# Side-chain edits in a nanobody modelled against a DUF3906 family protein

The target was a DUF3906 family protein from Bacillota.

Target sequence: MRRIQFACLEQTIHFTMKEDIPHDEAQHYLRLEVEEYKNRMQAKRVKHRVLEEIEQPDGTILLKIKKQYNAYPCGTYLED

Starting nanobody (VHH), numbered sequentially and not by an antibody scheme: QVQLVESGGGSVQPGGSLRLSCVVSGYTDSVALMGWFRQVPGKGLEWVSGISTLTGNTYYADSVKGRFTISQDNAKNTVYLQMNSLKPEDTAMYYCAALSFDLDGGRSEYYWGKGTQVTVSS

A model of the two together, with the target as the first chain:
């Protein structure tokens, strides 16, 4: 019997660039990063739900998600 | 940890070609994107090209489309940048970069090589 029955992570991930890159190139690249993050969760069969994806005025992106932790069942935590 | 070692830089005349290599080592299973950035002294870093390690999809900045080709050899943990029809404007220090995702911790990390110089001049 596992000690943990259900677990779910809720995270806000700030996709930023530290380097000086022209705004439209930086935002394009950051969109690619967000897309690849989602693709990787899908490919690894990490259950997840994107709550918010916000492109900020400074060109950075906030991704708010709920996701499966360490293969534990999510129960109802992934809902809402 | 991910470590990156570039090679293949050098000097070439306009219209010439060079092939950059980037050997990746360490915990590569978490690496989602590989790519190349370049920097001219006194200017900001410019993204050049990227490749998804998962899908194999390739991406290019408009300034290099049609002239540069990124590819990967997963058996050798190596990413290549074939640079054709080189222009003086392509002169820069070229950096290999890896974007690593820690899906459990919810963070990402950039890993950078030390760079390889490309010089295009007559």

All structures and binding outcomes below are predictions from computed models of the interface, not measurements.

## Ala32→Tyr and Gly106→Ile

The first mutant enlarged two binder residues, through Ala32→Tyr in CDR1 and Gly106→Ile in CDR3. Neither original residue had assignable contacts, because the starting nanobody could not be placed reliably on the target. What followed for predicted binding was essentially no net effect. The mutant's placement was also uncertain, and the starting sequence remained the working design.

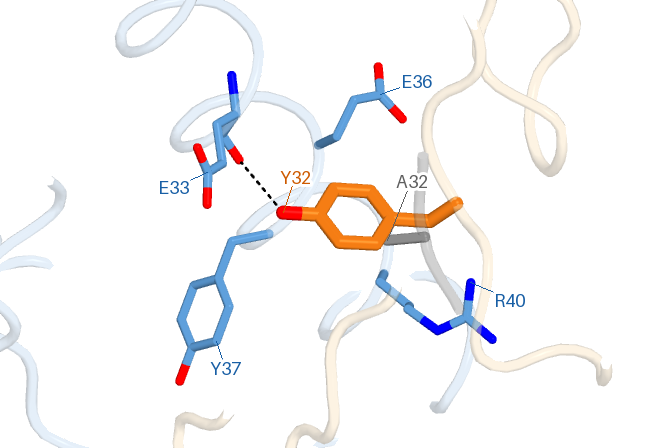
Binder edit Ala32→Tyr, with the old side chain in gray, the new one in orange, and target Glu33, Glu36, Tyr37 and Arg40 in blue. Throughout, dashed lines are the polar contacts of just the one model drawn; the description keeps to bonds found in a majority of the models.

## Ser108→Ala

Ser108→Ala removed a hydroxyl from the binder's CDR3, at a position with no established target partner. The edit left predicted binding about as it was. No dependable binding mode emerged, so the result said little about the value of that hydroxyl in a formed interface. Serine was retained.

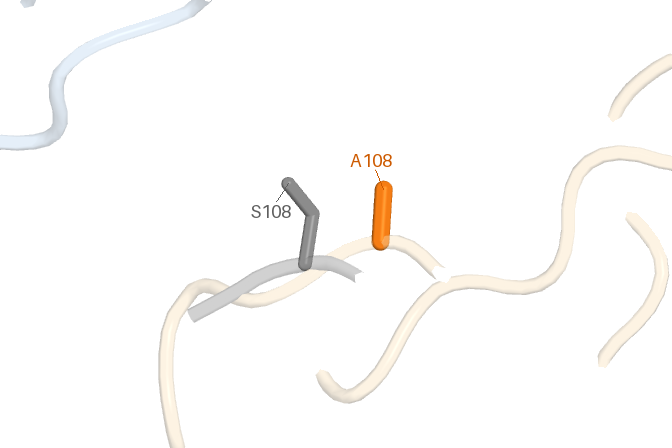
Binder edit Ser108→Ala, with no target residue near enough to be drawn.

## Leu33→Asn and Phe101→Ile

Leu33→Asn made a binder CDR1 side chain polar, while Phe101→Ile removed an aromatic ring from CDR3. The contacts of both original residues were undefined. The computed verdict was roughly neutral for binding. This mutant also failed to settle convincingly on the target, so the tie was no evidence that either position was unimportant. Neither edit was kept.

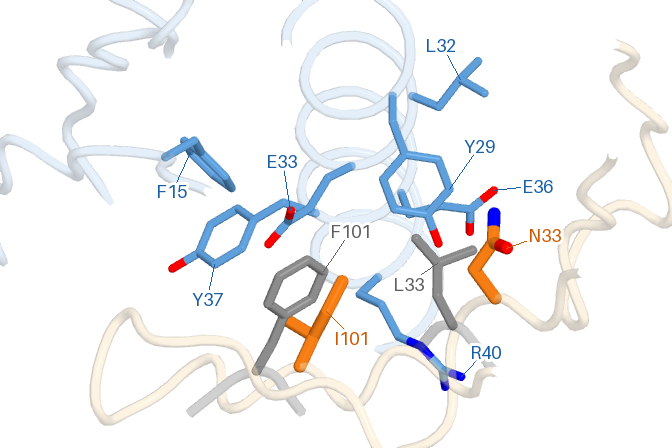
Binder edits Phe101→Ile and Leu33→Asn, with target residues including Tyr29, Leu32, Glu33, Glu36, Tyr37 and Arg40.

## Tyr110→Arg

Tyr110→Arg replaced an aromatic residue in the binder's CDR3, again without assignable contacts, with a long, positively charged one. The predicted consequence was greatly strengthened binding, and the mutant became the working design.

The nanobody now adopted a well-defined pose. Its Arg110 formed salt bridges with target Glu19 and Glu33, hydrogen-bonded to the backbone of target Thr16 and lay against target Met17. A flexible hydrogen-bond donor probably suited this polar, acidic site between a loop and a helix better than a rigid ring did. This mutant alone could not separate the role of charge from those of shape and hydrogen bonding.

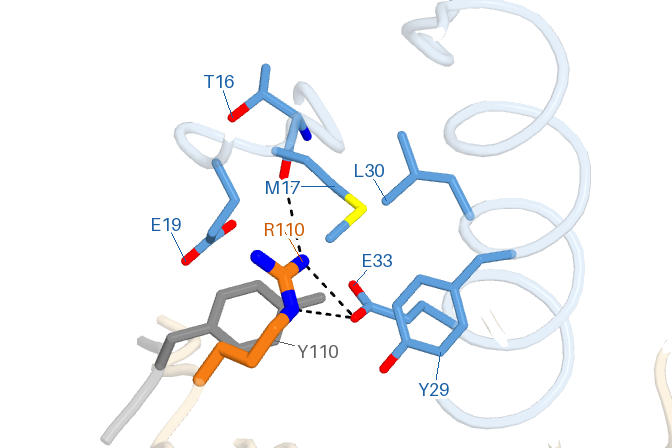
Binder edit Tyr110→Arg, with target Thr16, Met17, Glu19, Tyr29, Leu30 and Glu33.

## Leu33→Asp

Leu33→Asp changed a binder residue that now rested against Tyr29, Leu32 and Glu36 of the target helix. Given this edit, the mutant was expected to fall far short of the working design in binding the target. It no longer had a reliable pose and was discarded. A carboxylate here would probably sacrifice nonpolar packing, be costly to bury and repel target Glu36.

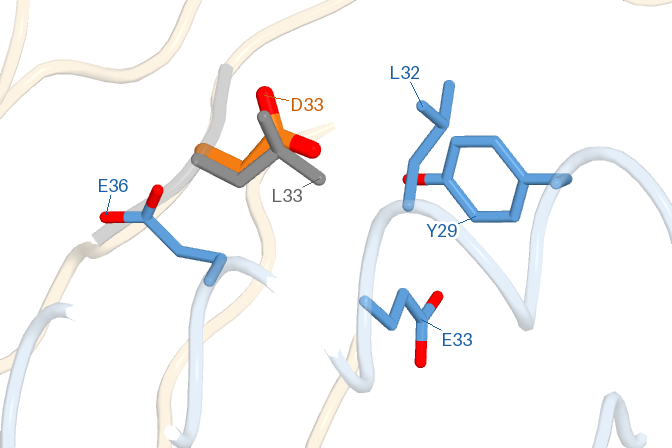
Binder edit Leu33→Asp, with target Tyr29, Leu32, Glu33 and Glu36.

## Leu99→Ala and Gly105→Arg

Leu99→Ala and Gly105→Arg both lay in the binder's CDR3, where Leu99 contacted target Glu33 and Gly105 had no consistent partner. Modelling indicated improved binding, and both edits joined Arg110 in the working design.

Ala99 still met target Glu33, while Arg105 only grazed target Gln11. Elsewhere, binder Tyr59 gained a hydrogen bond to target Glu36, binder Phe101 reached target Glu33, and the backbone of binder Asp104 hydrogen-bonded to target Gln11. A smaller residue at 99 may have allowed closer seating, or replacing glycine may have steadied the loop. Neither edit could be credited alone.

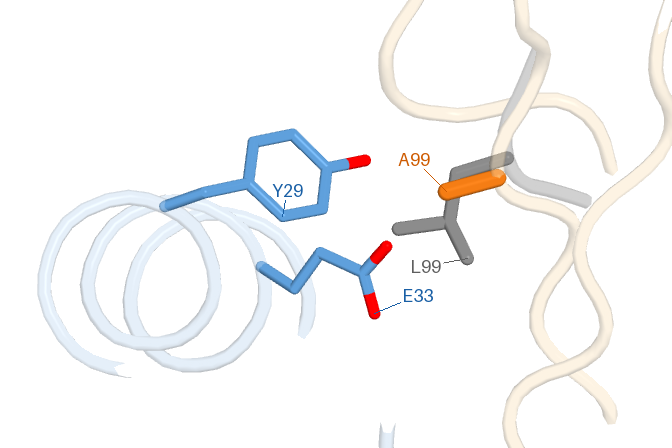
Binder edit Leu99→Ala, with target Tyr29 and Glu33.

## Asp29→Asn and Leu33→Tyr

Asp29→Asn and Leu33→Tyr altered the binder's CDR1. Asp29 had hydrogen-bonded through its backbone to target Arg40, and Leu33 had nestled among target Tyr29, Leu32, Glu33 and Glu36. What followed was a predicted impairment of binding, and the pair was dropped.

Asn29 had no lasting target contact, and Tyr33 retained only target Tyr29 and Leu32. The backbone of binder Val31 picked up a hydrogen bond to target Arg40, but binder Phe101 lost contact with that arginine, and binder Tyr59 lost its bond to target Glu36. The bulkier ring may have displaced its neighbors, although removing a negative charge near the arginine could also have contributed.

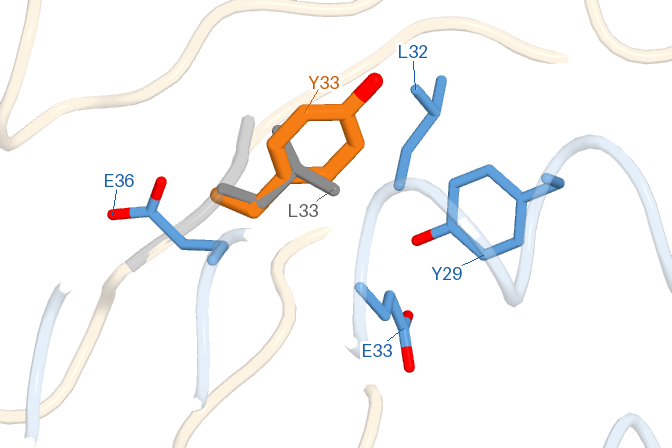
Binder edit Leu33→Tyr, with target Tyr29, Leu32, Glu33 and Glu36.

## Tyr59→Leu and Asp102→Glu

Tyr59→Leu in CDR2 was paired with Asp102→Glu in CDR3. Binder Tyr59 had leaned on target Leu32 and hydrogen-bonded to target Glu36, whereas binder Asp102 had only brushed target Tyr37. Together the edits weakened predicted binding, and neither was carried forward.

Leu59 preserved the nonpolar contact but could not supply the hydrogen bond, and Glu102 remained as peripheral as the aspartate. Loss of the tyrosine hydroxyl was the likelier cause, though it was not tested separately.

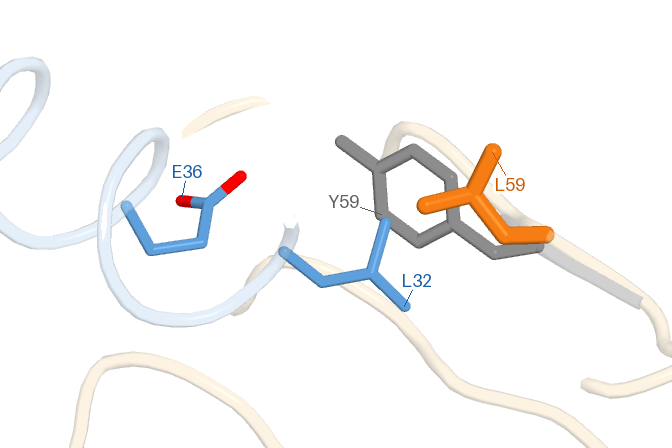
Binder edit Tyr59→Leu, with target Leu32 and Glu36.

## Leu33→Val and Leu54→Glu

Leu33→Val shortened the binder side chain facing target Tyr29, Leu32, Glu33 and Glu36. Leu54→Glu added a charge in CDR2, where leucine had touched target Asn39 and Ala43. The predicted verdict was approximately neutral for binding, so the working design stood.

Val33 reached only target Leu32 and Glu36, and binder Trp47 lost contact with target Leu32. Glu54 stayed against target Ala43 and formed a salt bridge with target Arg40. That bridge may have offset the reduced packing, or both edits may have mattered little.

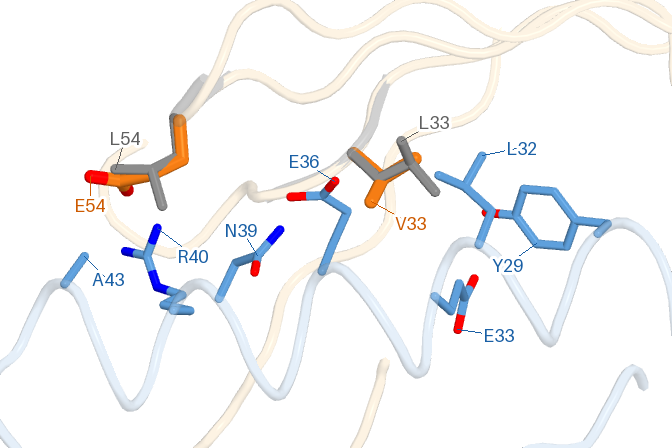
Binder edits Leu33→Val and Leu54→Glu, with target Tyr29, Leu32, Glu33, Glu36, Asn39, Arg40 and Ala43.

## Leu33→Phe and Arg107→Asn

Leu33→Phe placed a ring at the same helix-facing binder position, and Arg107→Asn changed a CDR3 residue in marginal contact with target Ile13 and Tyr37. The computed consequence was weakened binding, and the mutant was set aside.

Phe33 kept the leucine's partners except target Glu33, while Asn107 made no persistent contact. Binder Ser108 lost its packing against target Phe15 and its hydrogen bond to target Glu33. As with tyrosine, an aromatic residue at binder position 33 may have been too bulky, but the edit at 107 could equally have disturbed the adjacent serine.

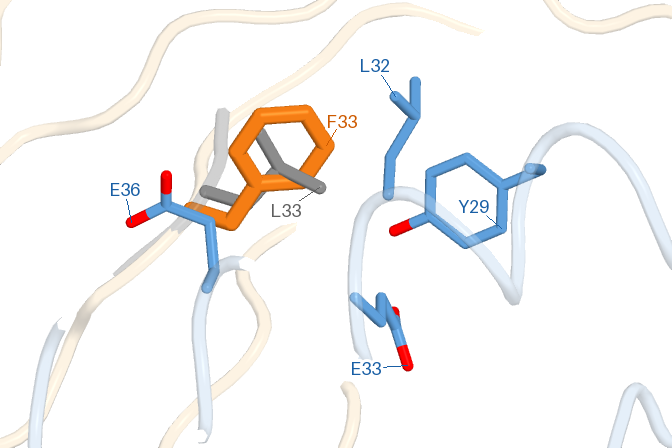
Binder edit Leu33→Phe, with target Tyr29, Leu32, Glu33 and Glu36.

## Leu54→Gln

Leu54→Gln substituted a neutral polar side chain for the binder leucine lying against target Asn39 and Ala43. The mutant was expected to roughly equal the working design in binding, and leucine was kept. Gln54 only skimmed target Arg40 and Ala43. Together with the Glu54 mutant, this suggested that nonpolar packing at this position contributed little.

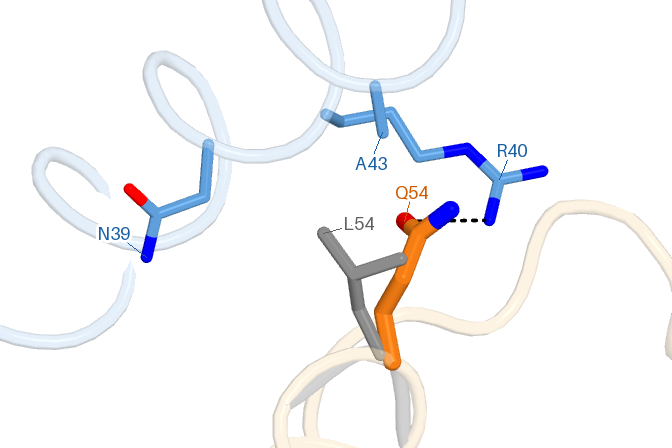
Binder edit Leu54→Gln, with target Asn39, Arg40 and Ala43.

## Ala99→Pro and Arg107→Tyr

Ala99→Pro and Arg107→Tyr changed the binder's CDR3, where Ala99 had abutted target Glu33 and Arg107 had lightly touched target Ile13 and Tyr37. The model returned impaired binding, and neither edit was adopted.

Pro99 maintained the alanine's contact, but Tyr107 found no regular partner. Binder Ala32 gained contact with target Glu36, and the backbone hydrogen bond to target Gln11 passed from binder Asp104 to Arg105. Binder Tyr59 lost its bond to target Glu36, and binder Ser108 its contact with target Phe15. These scattered changes suggested a shifted loop, which either the constrained proline or the loss of Arg107 might have caused.

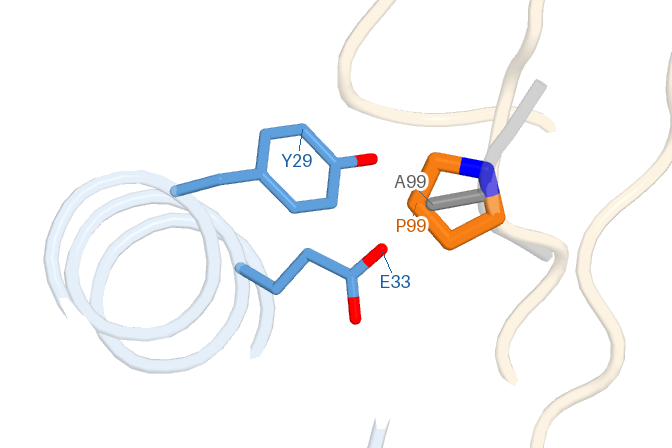
Binder edit Ala99→Pro, with target Tyr29 and Glu33.

## Ser52→Asp and Asp104→Ser

Ser52→Asp added a negative charge to CDR2, and Asp104→Ser removed one from CDR3. Binder Ser52 had hydrogen-bonded to target Glu36, and the backbone of binder Asp104 to target Gln11. The modelled verdict was destabilizing for binding, and the working design was unchanged.

Ser104 preserved the backbone bond. Asp52, however, sat against the like-charged target Glu36 without the former hydrogen bond. Repulsion there was the most plausible explanation, although a cost from removing Asp104 could not be excluded.

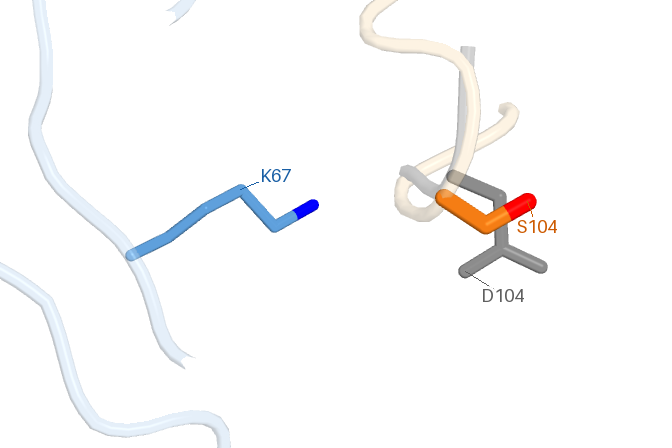
Binder edit Asp104→Ser, with target Lys67.

## Leu33→Val and Leu103→Val

Leu33→Val and Leu103→Val shortened two binder leucines. Leu33 had contacted target Tyr29, Leu32, Glu33 and Glu36. Leu103, in CDR3, had sat among target Tyr37, Arg40, Met41 and Lys44, its backbone hydrogen-bonded to target Lys67. What followed for predicted binding was impairment, and both leucines were retained.

Val33 lost target Glu33, and Val103 no longer reached target Lys44. Binder Asp104 exchanged its bond to target Gln11 for a salt bridge with target Lys44 and a backbone hydrogen bond to target Lys67. Binder Trp47 parted from target Leu32, and binder Tyr59 lost its bond to target Glu36. Since Val33 had been tolerated earlier, shortening residue 103 was the likelier cause, unless Glu54 had masked a cost in that earlier mutant.

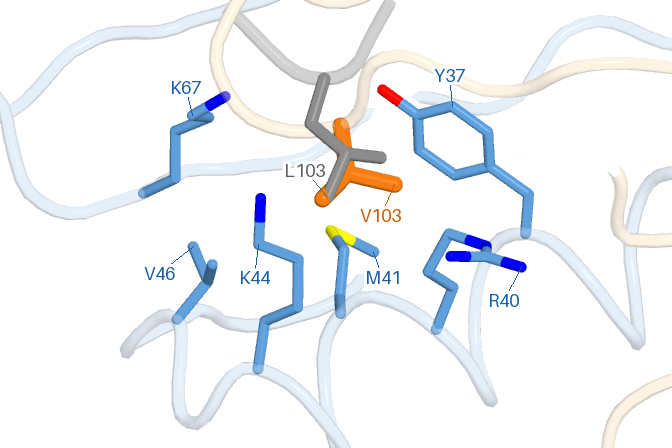
Binder edit Leu103→Val, with target Tyr37, Arg40, Met41, Lys44, Val46 and Lys67.

## Phe101→Val and Leu103→Tyr

Phe101→Val shrank a binder side chain spanning target Glu33, Glu36, Tyr37 and Arg40. Leu103→Tyr enlarged the one lodged among target Tyr37, Arg40, Met41 and Lys44. The expected consequence was weakened binding, and the edits were not kept.

Val101 retained only target Tyr37. Tyr103 made just glancing contact with target Gln11 and Lys67, and its backbone hydrogen bond was gone. Valine was probably too small to cover the helix surface and tyrosine too large for the leucine's niche, but their effects could not be separated.

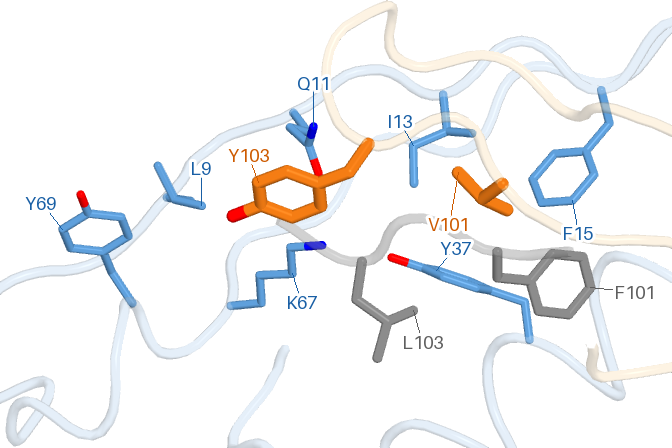
Binder edits Leu103→Tyr and Phe101→Val, with the old binder overlaid on the new pose and target residues including Gln11, Ile13, Phe15, Tyr37 and Lys67.

## Arg110→Gln

Arg110→Gln removed the binder charge paired with target Glu19 and Glu33. The arginine had also touched target Met17 and Tyr29 and hydrogen-bonded to the backbone of target Thr16. Given this edit, the mutant was expected to bind about as well as the working design, which kept arginine.

Gln110 hydrogen-bonded to target Glu33 and to the backbone of target Thr16 and Lys18, and remained against target Met17. Binder Leu45 lost its main-chain hydrogen bond with target Asp20, and binder Trp112 its bond to target Glu19. Positive charge thus appeared dispensable in this background, probably because another flexible donor could satisfy the site.

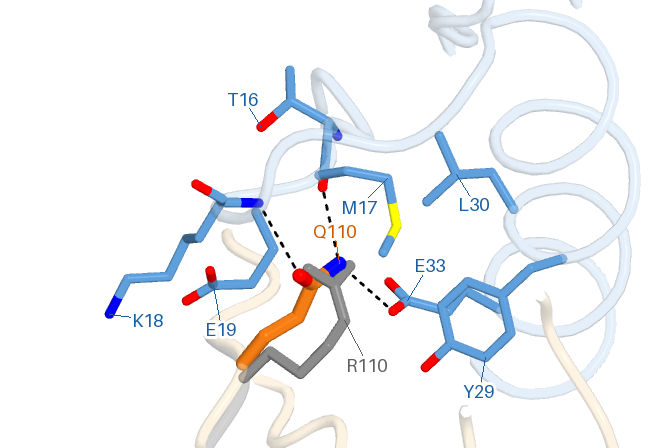
Binder edit Arg110→Gln, with target Thr16, Met17, Lys18, Glu19, Tyr29, Leu30 and Glu33.

## The resulting design

The best design overall carried Tyr110→Arg, Leu99→Ala and Gly105→Arg. It was predicted to bind far better than the starting nanobody, and its interface was modelled with confidence.

Final sequence: QVQLVESGGGSVQPGGSLRLSCVVSGYTDSVALMGWFRQVPGKGLEWVSGISTLTGNTYYADSVKGRFTISQDNAKNTVYLQMNSLKPEDTAMYYCAAASFDLDRGRSERYWGKGTQVTVSS

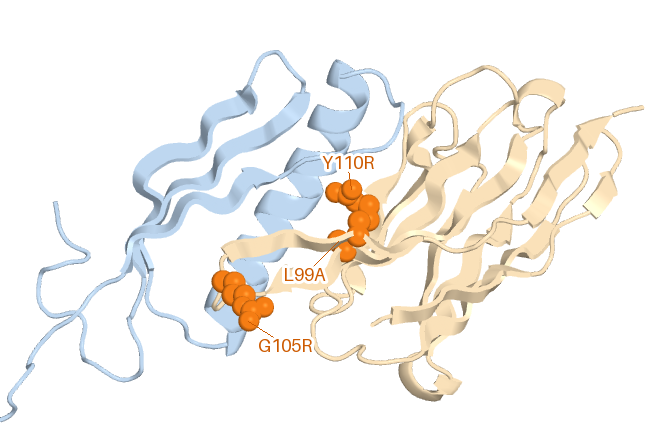
The whole final complex, with the target in pale blue, the binder in pale orange and side chains that differ from the start as orange spheres.

## What the predictions favored

The predictions most clearly favored a long, flexible hydrogen-bond donor at binder position 110, facing target Thr16, Met17 and Glu33. Arginine far outperformed tyrosine, and glutamine later served about as well as arginine.

Along the target helix, they favored a medium-sized aliphatic residue at binder position 33. Paired edits gave less direct support for phenylalanine at 101, leucine at 103, hydroxyl donors at 52 and 59 for target Glu36, and Ala99 combined with Arg105. Binder position 54 tolerated polar replacements. Binder Ser108 engaged target Phe15 and Glu33, while framework residues Phe37, Leu45, Trp47 and Trp112, which were never edited, covered the target's Met17–Ile21 loop and the adjoining helix.

The predictions argued against aspartate near target Glu36, strongly at binder position 33 and more tentatively at 52. On the evidence of paired edits only, they also disfavored aromatic rings at 33, loss of the hydroxyl at 59, proline at 99, a smaller residue at 101, resizing Leu103 and replacing Arg107.